The target was a DUF2835 family protein from Gammaproteobacteria.

Target sequence: MSQARQFEIDIQISAAEWEKIYRGYYPYVKCYSTTGTRIWLPVKHLRPYVQHDGVHGRFQLHLSESNQFLSIARI

Starting nanobody (VHH), numbered sequentially along the chain: QVQLVESGGGSVQAGGSLRLSCAASGTEGSIIRYGWFRQAPGKEREGVAALFIGSSNTYYADSVKGRFTVSLDNAKNTVYLQMNSLKPEDTALYYCAASPVVVRDEFGEKFFKYWGQGTQVTVSA

Modelled complex:
């Protein structure tokens, strides 16, 4: 039985930067896990966490063994 | 739902060129990397080329480096594989594949969630 891959990621995106990413050709973010792993994630998965000042916080990201998105939640 | 449809395969003589196309639909901005894979008769499927959308980061297998070029037309949501100086060894079923999330530069068949049904390329001596 394969295990889901888990990452803790810190996201700090200002409102201005969020709008640039969301309206761009390539709507994804480059982020780093707390262990330094580089992850490229479509911004649609962060959309529920958008506030007036952008997207900020620490999140738990779950991926399958083949890097399919499973879930994300603020922690 | 993401769908990938390859086209542009066919038969050519050695030394010739072909351009494969992969029309992507249903992506909704969820795809970050495209790849081309191929499977020759009796062999395992192998990676040929890949690109990261929005960057110059590309991958080519050593056997095709300098001869094949992968590219993306973002307005048409279409990935191309330009194949020059074709050899009989390039004969295979060519597949387009897509990755919705990328971790580091991990590459390999298992990291591509979406696949086309393939287009045949046959190179005669």
């Amino acid at each position: 039985m394969s295990q889901a891959r888990q990452f803790e990621i810190d996201i700090q995106i200002s409102a201005a930067e969020w709008e640039k990413i969301y309206r761009g050709y390539y709507p994804y973010v480059k982020c780093y896990s707390t262990t330094g792993t580089r992850i490229w994630l479509p911004v649609k998965h962060l959309r529920p966490y958008v506030q007036h000042d952008g997207v900020h916080g620490r999140f738990q990201l779950h991926l399958s063994e083949s890097n399919q998105f499973l879930s994300i939640a603020r922690i | 739902q993401v769908q990938l449809v390859e086209s542009g395969g066919g038969s050519v003589q050695a030394g010739g060129s072909l351009r494969l196309s992969c029309a992507a639909s249903g992506t909704e901005g969820s795809i970050i990397r495209y790849g081309w894979f191929r499977q020759a008769p009796g062999k395992e499927r192998e990676g040929v080329a890949a690109l990261f959308i929005g960057s110059s980061n590309t991958y080519y297998a050593d056997s095709v480096k300098g001869r094949f070029t992968v590219s993306l037309d973002n307005a048409k949501n279409t990935v191309y594989l330009q194949m020059n100086s074709l050899k009989p060894e390039d004969t295979a079923l060519y597949y387009c594949a897509a990755s919705p999330v990328v971790v580091r530069d991990e590459f390999g068949e298992k990291f591509f969630k979406y696949w086309g049904q393939g287009t045949q390329v046959t190179v005669s001596a």

All structures and outcomes below were computed from models of the binding interface, not measured.

## Trial 1: p.Arg104Asp

When the binder underwent p.Arg104Asp, its complex with the target was predicted to form far more readily. In CDR3, Arg104 had packed against target Thr37 and shared a backbone hydrogen bond with target Arg38. Aspartate kept both contacts and added another hydrogen bond to the Arg38 backbone. Replacing a positive charge with a negative one beside an arginine probably helped too. This variant became the working design.

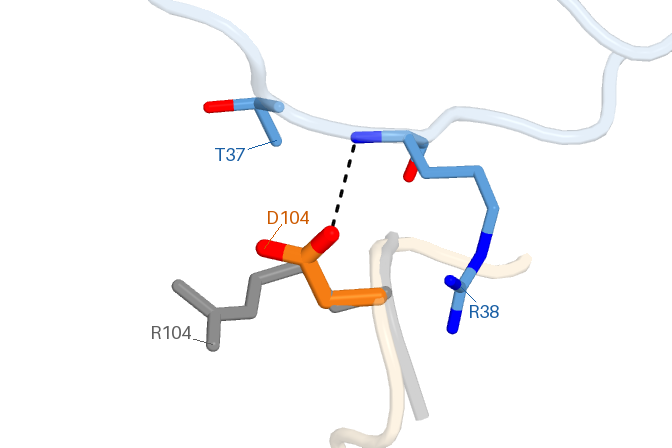
The p.Arg104Asp site, with the old side chain in gray, the new one in orange, and target Thr37 and Arg38 in blue. Here and below, any dashes link polar atoms that lie close in one sampled model; the discussion ignores those that don't recur across predictions.

## Trial 2: p.Val102Phe

Relative to the working design, p.Val102Phe greatly weakened the predicted association. Val102 in CDR3 had rested against target Trp40, their backbones hydrogen-bonded. The variant could not be placed reliably on the target, so its contacts were unknown, although the larger ring may have fitted poorly. Valine was retained.

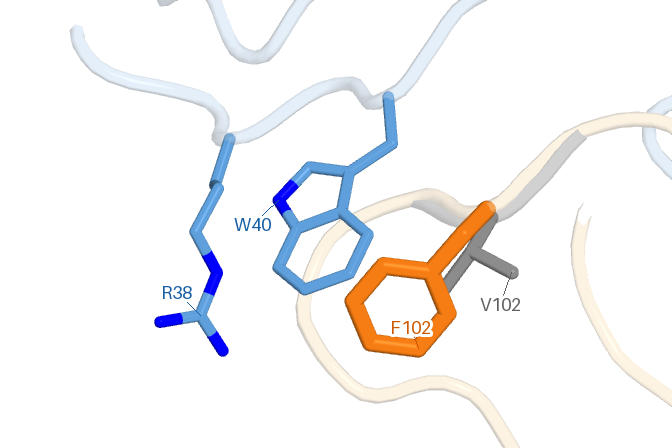
The p.Val102Phe site with target Arg38 and Trp40.

## Trial 3: p.Ile53Pro

In modelled binding, p.Ile53Pro left the binder about on par with the working design. Both residues at this CDR2 position packed against target Tyr26, and proline added a backbone hydrogen bond to target Tyr28. The extra bond brought no clear advantage, and the mutation was set aside.

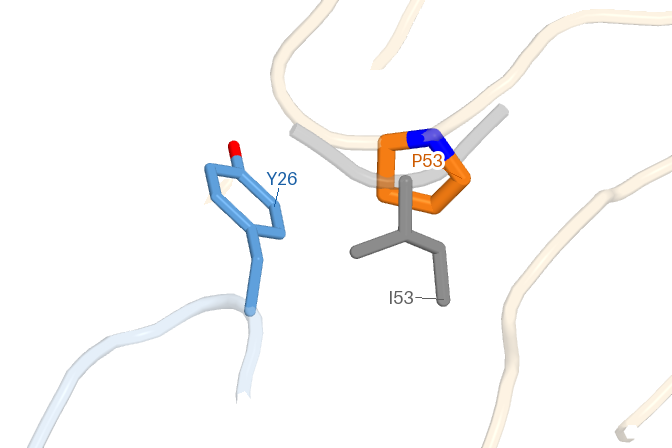
The p.Ile53Pro site with target Tyr26.

## Trial 4: p.Asp104Gly

According to the prediction, the p.Asp104Gly variant bound far worse than the working design. Glycine preserved the backbone pairing with target Arg38 and gained a backbone bond to target Trp40, but lost the additional Arg38 bond and the packing on target Thr37. Binder Ile53 and framework Asn74 also lost contact with target Tyr26. Removing the side chain probably cost the loop an anchor, and aspartate stayed.

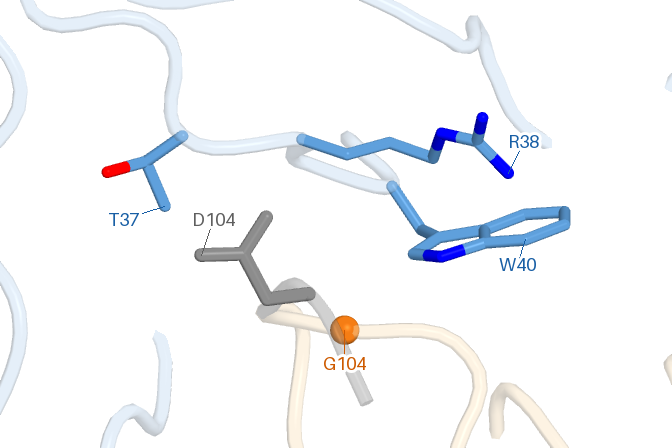
The p.Asp104Gly site with target Thr37, Arg38 and Trp40.

## Trial 5: p.Phe111Tyr and p.Lys113Glu

Given p.Phe111Tyr and p.Lys113Glu in CDR3, computed binding stayed roughly level. Tyrosine kept the packing on target Asn67 but not Ser66, while glutamate added a hydrogen bond to the existing contact with target Gln68. Binder Ile53 and Asn74 lost their contacts with target Tyr26. Gains and losses may have cancelled, and neither mutation was kept.

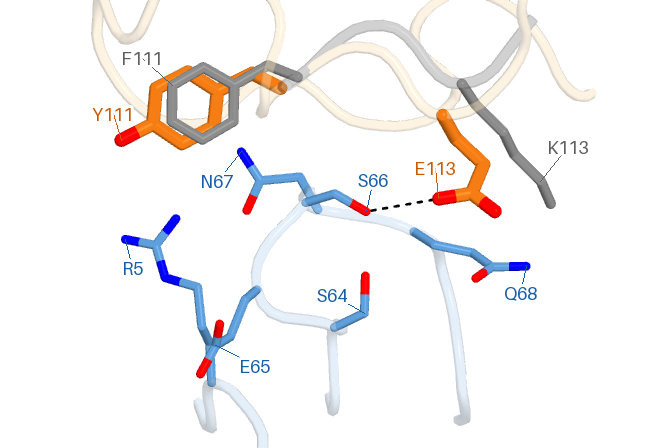
The p.Phe111Tyr and p.Lys113Glu sites with target Ser66, Asn67 and Gln68.

## Trial 6: p.Val101Ile and p.Val102Phe

Following p.Val101Ile and p.Val102Phe, the complex showed severely impaired predicted binding. Binder Val101 had touched only target Leu63, whereas isoleucine also reached Pro42 and Phe69. Phenylalanine preserved the contacts with target Trp40. Binder Val103 gained packing on target Phe7, and binder Asp104 a salt bridge with target Arg38, but contacts with target Tyr26 disappeared. This mixed picture did not explain so large a decline, though trial 2 pointed to p.Val102Phe. The pair was discarded.

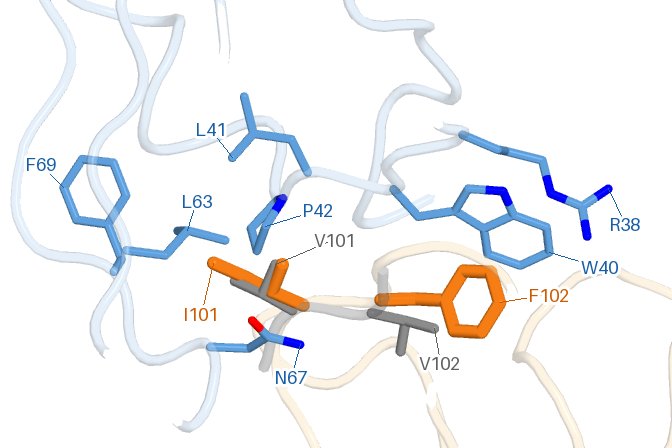
The p.Val101Ile and p.Val102Phe sites with target Trp40, Pro42, Leu63 and Phe69.

## Trial 7: p.Phe52Leu

With p.Phe52Leu in CDR2, the complex was expected to form more readily. Both side chains packed against target Trp40, so the contacts did not explain the gain. The smaller, more flexible leucine may have settled more comfortably against the indole ring. It joined Asp104 in the working design.

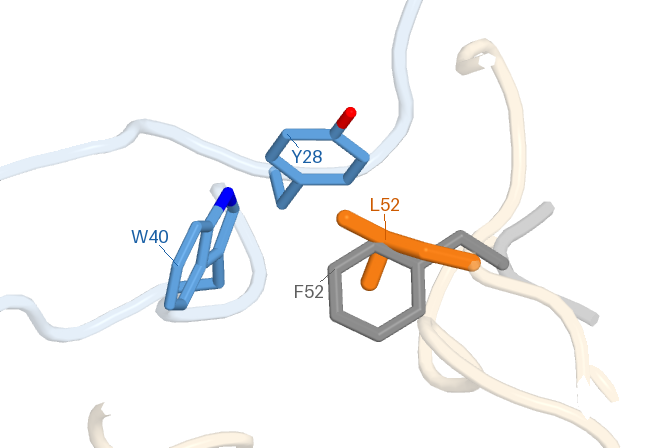
The p.Phe52Leu site with target Tyr28 and Trp40.

## Trial 8: p.Val101Ile

Compared with the working design, p.Val101Ile did not appreciably alter the modelled association. The longer side chain again extended its packing from target Leu63 to Pro42 and Phe69. Wider hydrophobic contact apparently offered little here, and valine remained.

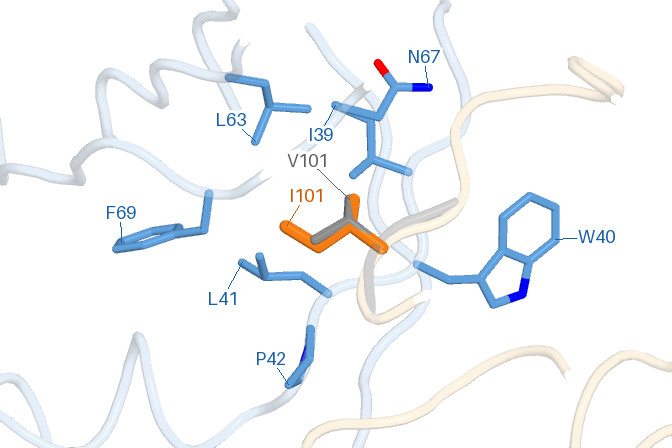
The p.Val101Ile site with target Pro42, Leu63 and Phe69.

## Trial 9: p.Phe111Tyr

In predicted binding, p.Phe111Tyr made the binder roughly the equal of the working design. Either ring lay against target Ser66 and Asn67, and the added hydroxyl formed no hydrogen bond to the target. The mutation was not carried forward.

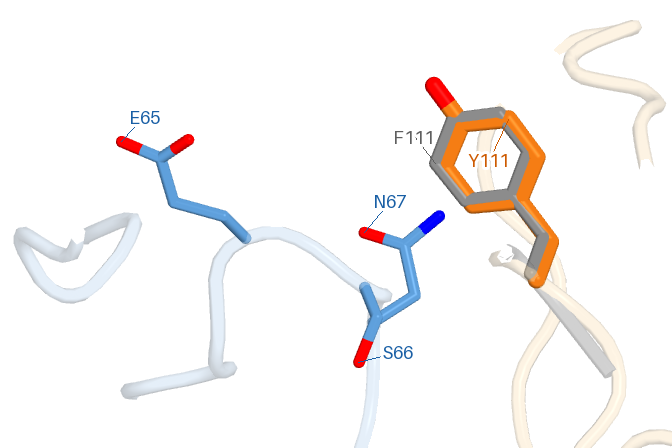
The p.Phe111Tyr site with target Glu65, Ser66 and Asn67.

## Trial 10: p.Asp104Leu

The p.Asp104Leu variant was predicted to bind far worse than the working design. By this stage, binder Asp104 formed a salt bridge with target Arg38 in addition to its earlier contacts. The leucine variant yielded no trustworthy bound arrangement. Its nonpolar side chain could supply neither charge nor hydrogen bonding, a likely reason for the loss, and it was rejected.

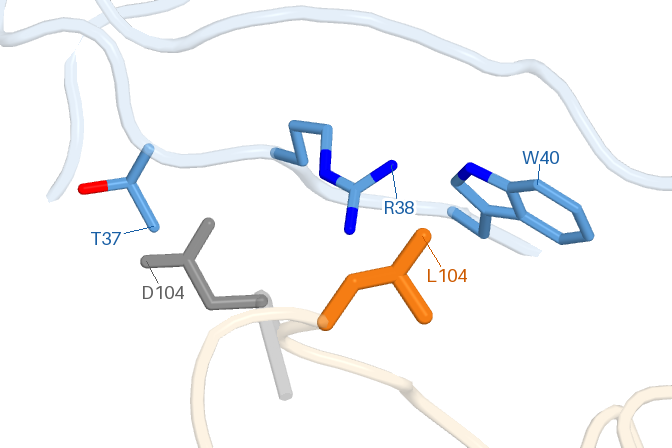
The p.Asp104Leu site with target Thr37, Arg38 and Trp40.

## Trial 11: p.Lys110Arg

With p.Lys110Arg, expected binding stayed about level. Lys110 in CDR3 had only grazed target Glu65 and Ser66, whereas arginine hydrogen-bonded to the Glu65 backbone. Such a peripheral bond may have gained little over bonding to water. Lysine was kept.

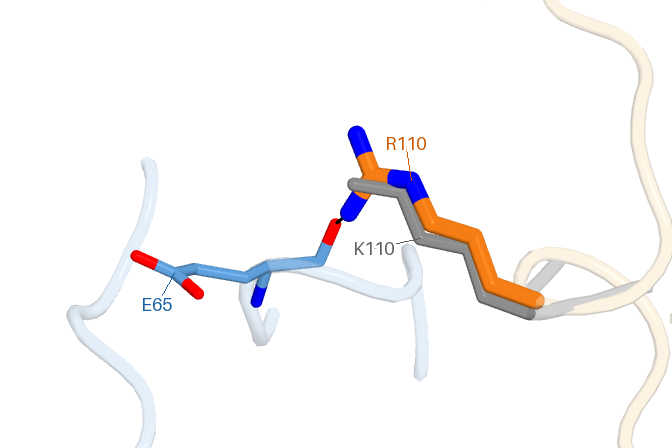
The p.Lys110Arg site with target Glu65.

## Trial 12: p.Val101Met and p.Phe111Leu

After p.Val101Met and p.Phe111Leu, the modelled complex showed impaired binding. Methionine reached beyond target Leu63 to Leu41, Pro42 and Asn67, while leucine kept target Ser66 but lost Asn67. Binder Ile32 and Leu52 gained packing on target Pro27 and Tyr28, respectively. Crowding by methionine or loss of the aromatic ring could have been responsible, but neither was tested alone. Both mutations were dropped.

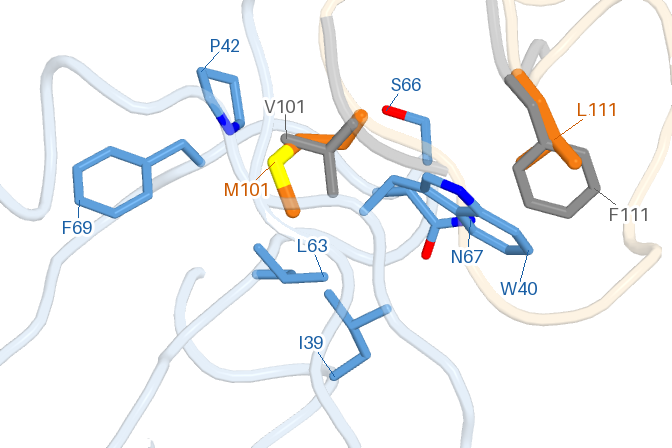
The p.Val101Met and p.Phe111Leu sites with target Pro42, Leu63, Ser66 and Asn67.

## Trial 13: p.Asp104Lys and p.Phe111Met

When the binder underwent p.Asp104Lys and p.Phe111Met, the complex was predicted to form far less readily. Lysine kept the backbone pairing and packed on target Arg38 and Trp40 instead of Thr37, but the salt bridges from binder positions 104 and 105 to Arg38 both vanished. Methionine merely brushed the target loop on which binder Phe111 had rested. Charge repulsion was a plausible cause, although the two effects could not be separated. Neither mutation was adopted.

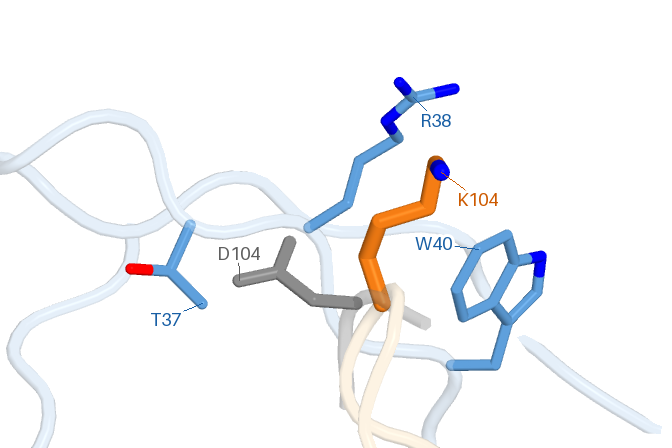
The p.Asp104Lys site with target Thr37, Arg38 and Trp40.

## Trial 14: p.Asp104Tyr

Relative to the working design, p.Asp104Tyr sharply weakened the computed association. Like lysine, tyrosine kept the backbone pairing and lay against target Arg38 and Trp40, while the extra hydrogen bond and the salt bridges to Arg38 were lost. Packing apparently could not replace these polar interactions, so aspartate stayed.

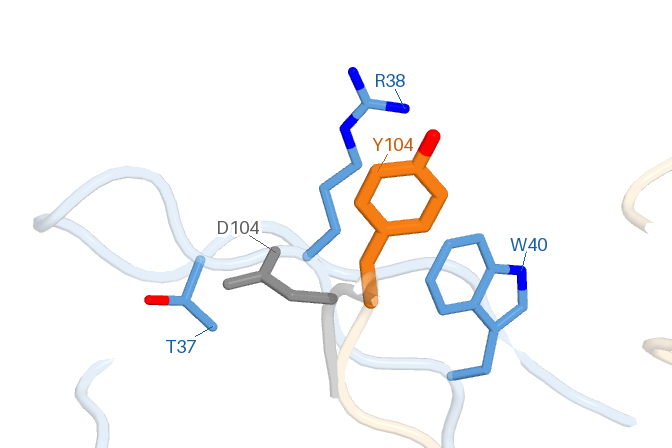
The p.Asp104Tyr site with target Thr37, Arg38 and Trp40.

## Trial 15: p.Ile32Tyr and p.Val102Ile

In predicted binding, p.Ile32Tyr with p.Val102Ile made the binder far inferior to the working design. Ile32 in CDR1 had nestled among target Tyr28, Trp40, Leu41 and Pro42, and binder Val102 had leaned on the same tryptophan. No dependable model of the new complex emerged. Both mutations added bulk near target Trp40, and either might have disrupted the fit. Both were discarded.

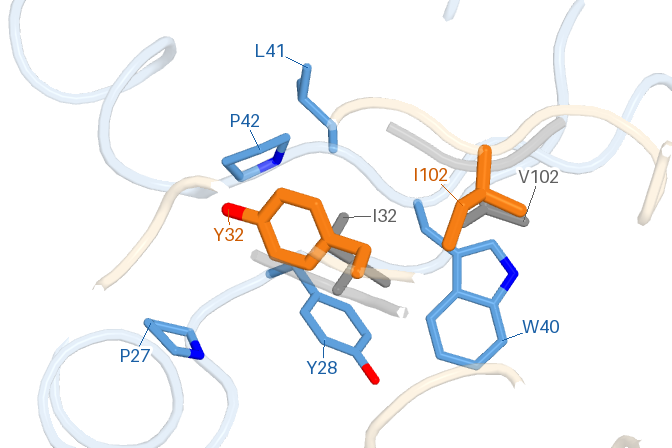
The p.Ile32Tyr and p.Val102Ile sites with target Tyr28, Trp40, Leu41 and Pro42.

## Trial 16: p.Ile31Val and p.Ile53Pro

According to the prediction, the variant with p.Ile31Val and p.Ile53Pro bound better than the working design. Ile31 in CDR1 had skimmed target Pro27, and valine made no persistent contact. Binder Ile53 by now offered only a backbone bond to target Tyr28; proline kept it and added packing on target Tyr26. Binder Ser30 also gained a hydrogen bond to target Lys44. Proline alone had been neutral in an earlier background, so neither mutation could take sole credit. Both entered the working design.

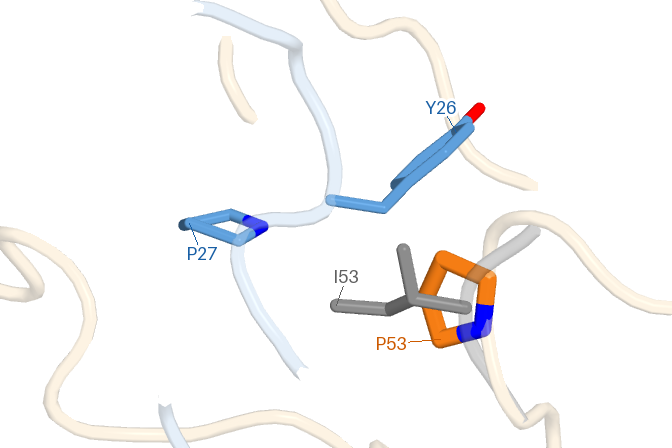
The p.Ile53Pro site with target Tyr26 and Pro27.

## Trial 17: p.Gly29Phe and p.Val101Ile

Given p.Gly29Phe and p.Val101Ile, modelled binding dropped. Gly29 in CDR1 had lightly touched target Pro27, Pro42 and Lys44, whereas phenylalanine grazed only Pro27. Isoleucine again added target Pro42 and Phe69, and binder Ser30 also gained packing on Pro42. Since p.Val101Ile had been neutral earlier, replacing the flexible glycine was the likelier cause, though unproven. The pair was not kept.

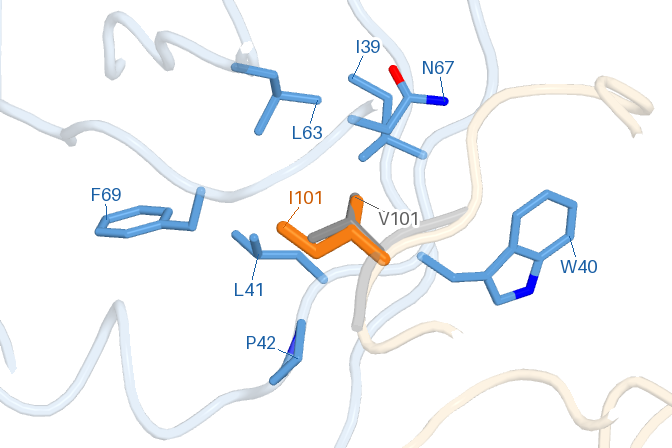
The p.Val101Ile site with target Pro42, Leu63 and Phe69.

## Trial 18: p.Leu52Pro

Following p.Leu52Pro, the complex showed impaired predicted binding. Leucine had packed against target Tyr28 and Trp40, but proline held no lasting contact. Binder Pro53 traded its contacts with target Tyr26 and Tyr28 for Trp40, while binder Leu72 met target Tyr26. Consecutive prolines probably reshaped CDR2, and leucine was retained.

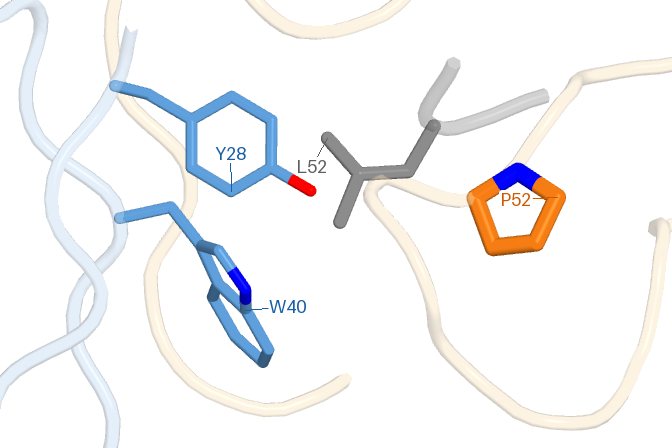
The p.Leu52Pro site with target Tyr28 and Trp40.

## What the predictions favored

The best design came from trial 16 and carried p.Ile31Val, p.Phe52Leu, p.Ile53Pro and p.Arg104Asp. It was predicted to bind far better than the starting nanobody, with a confidently modelled interface.

Final sequence: QVQLVESGGGSVQAGGSLRLSCAASGTEGSVIRYGWFRQAPGKEREGVAALLPGSSNTYYADSVKGRFTVSLDNAKNTVYLQMNSLKPEDTALYYCAASPVVVDDEFGEKFFKYWGQGTQVTVSA

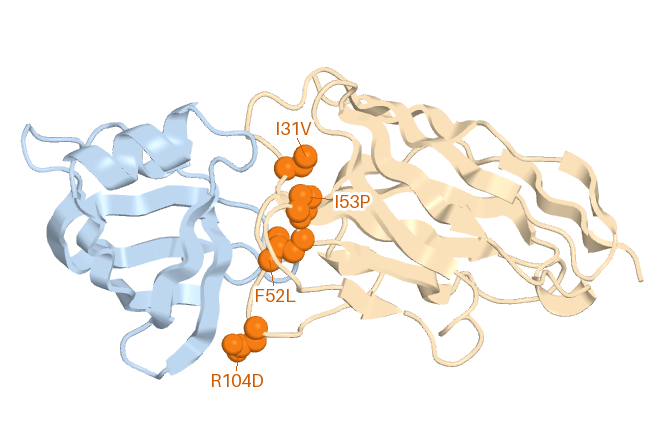
The final complex, with the target in pale blue, the binder in pale orange and the side chains that differ from the start as orange spheres.

Above all, the predictions favored aspartate at binder position 104, which hydrogen-bonded to target Arg38 and, with binder Asp105, paired with its charge. Around target Tyr28 and Trp40, they favored modest aliphatic side chains in the binder: Ile32, Leu52 and Val102, the last also pairing with the target backbone. Binder Pro53, beneficial in company with Val31, joined framework Asn74 against target Tyr26. Valine sufficed at binder position 101, either aromatic residue tested served at 111, and binder Glu106 maintained a salt bridge with target Arg5.

The predictions disfavored every alternative tried for binder Asp104, as well as phenylalanine at 102 and proline at 52. Paired mutations that enlarged binder residue 29 or 32, or removed the ring at 111, also fared poorly. Extra contacts at binder positions 101, 110 and 113 brought no clear gain, suggesting that this target rewarded matched charge and close fit more than added contact.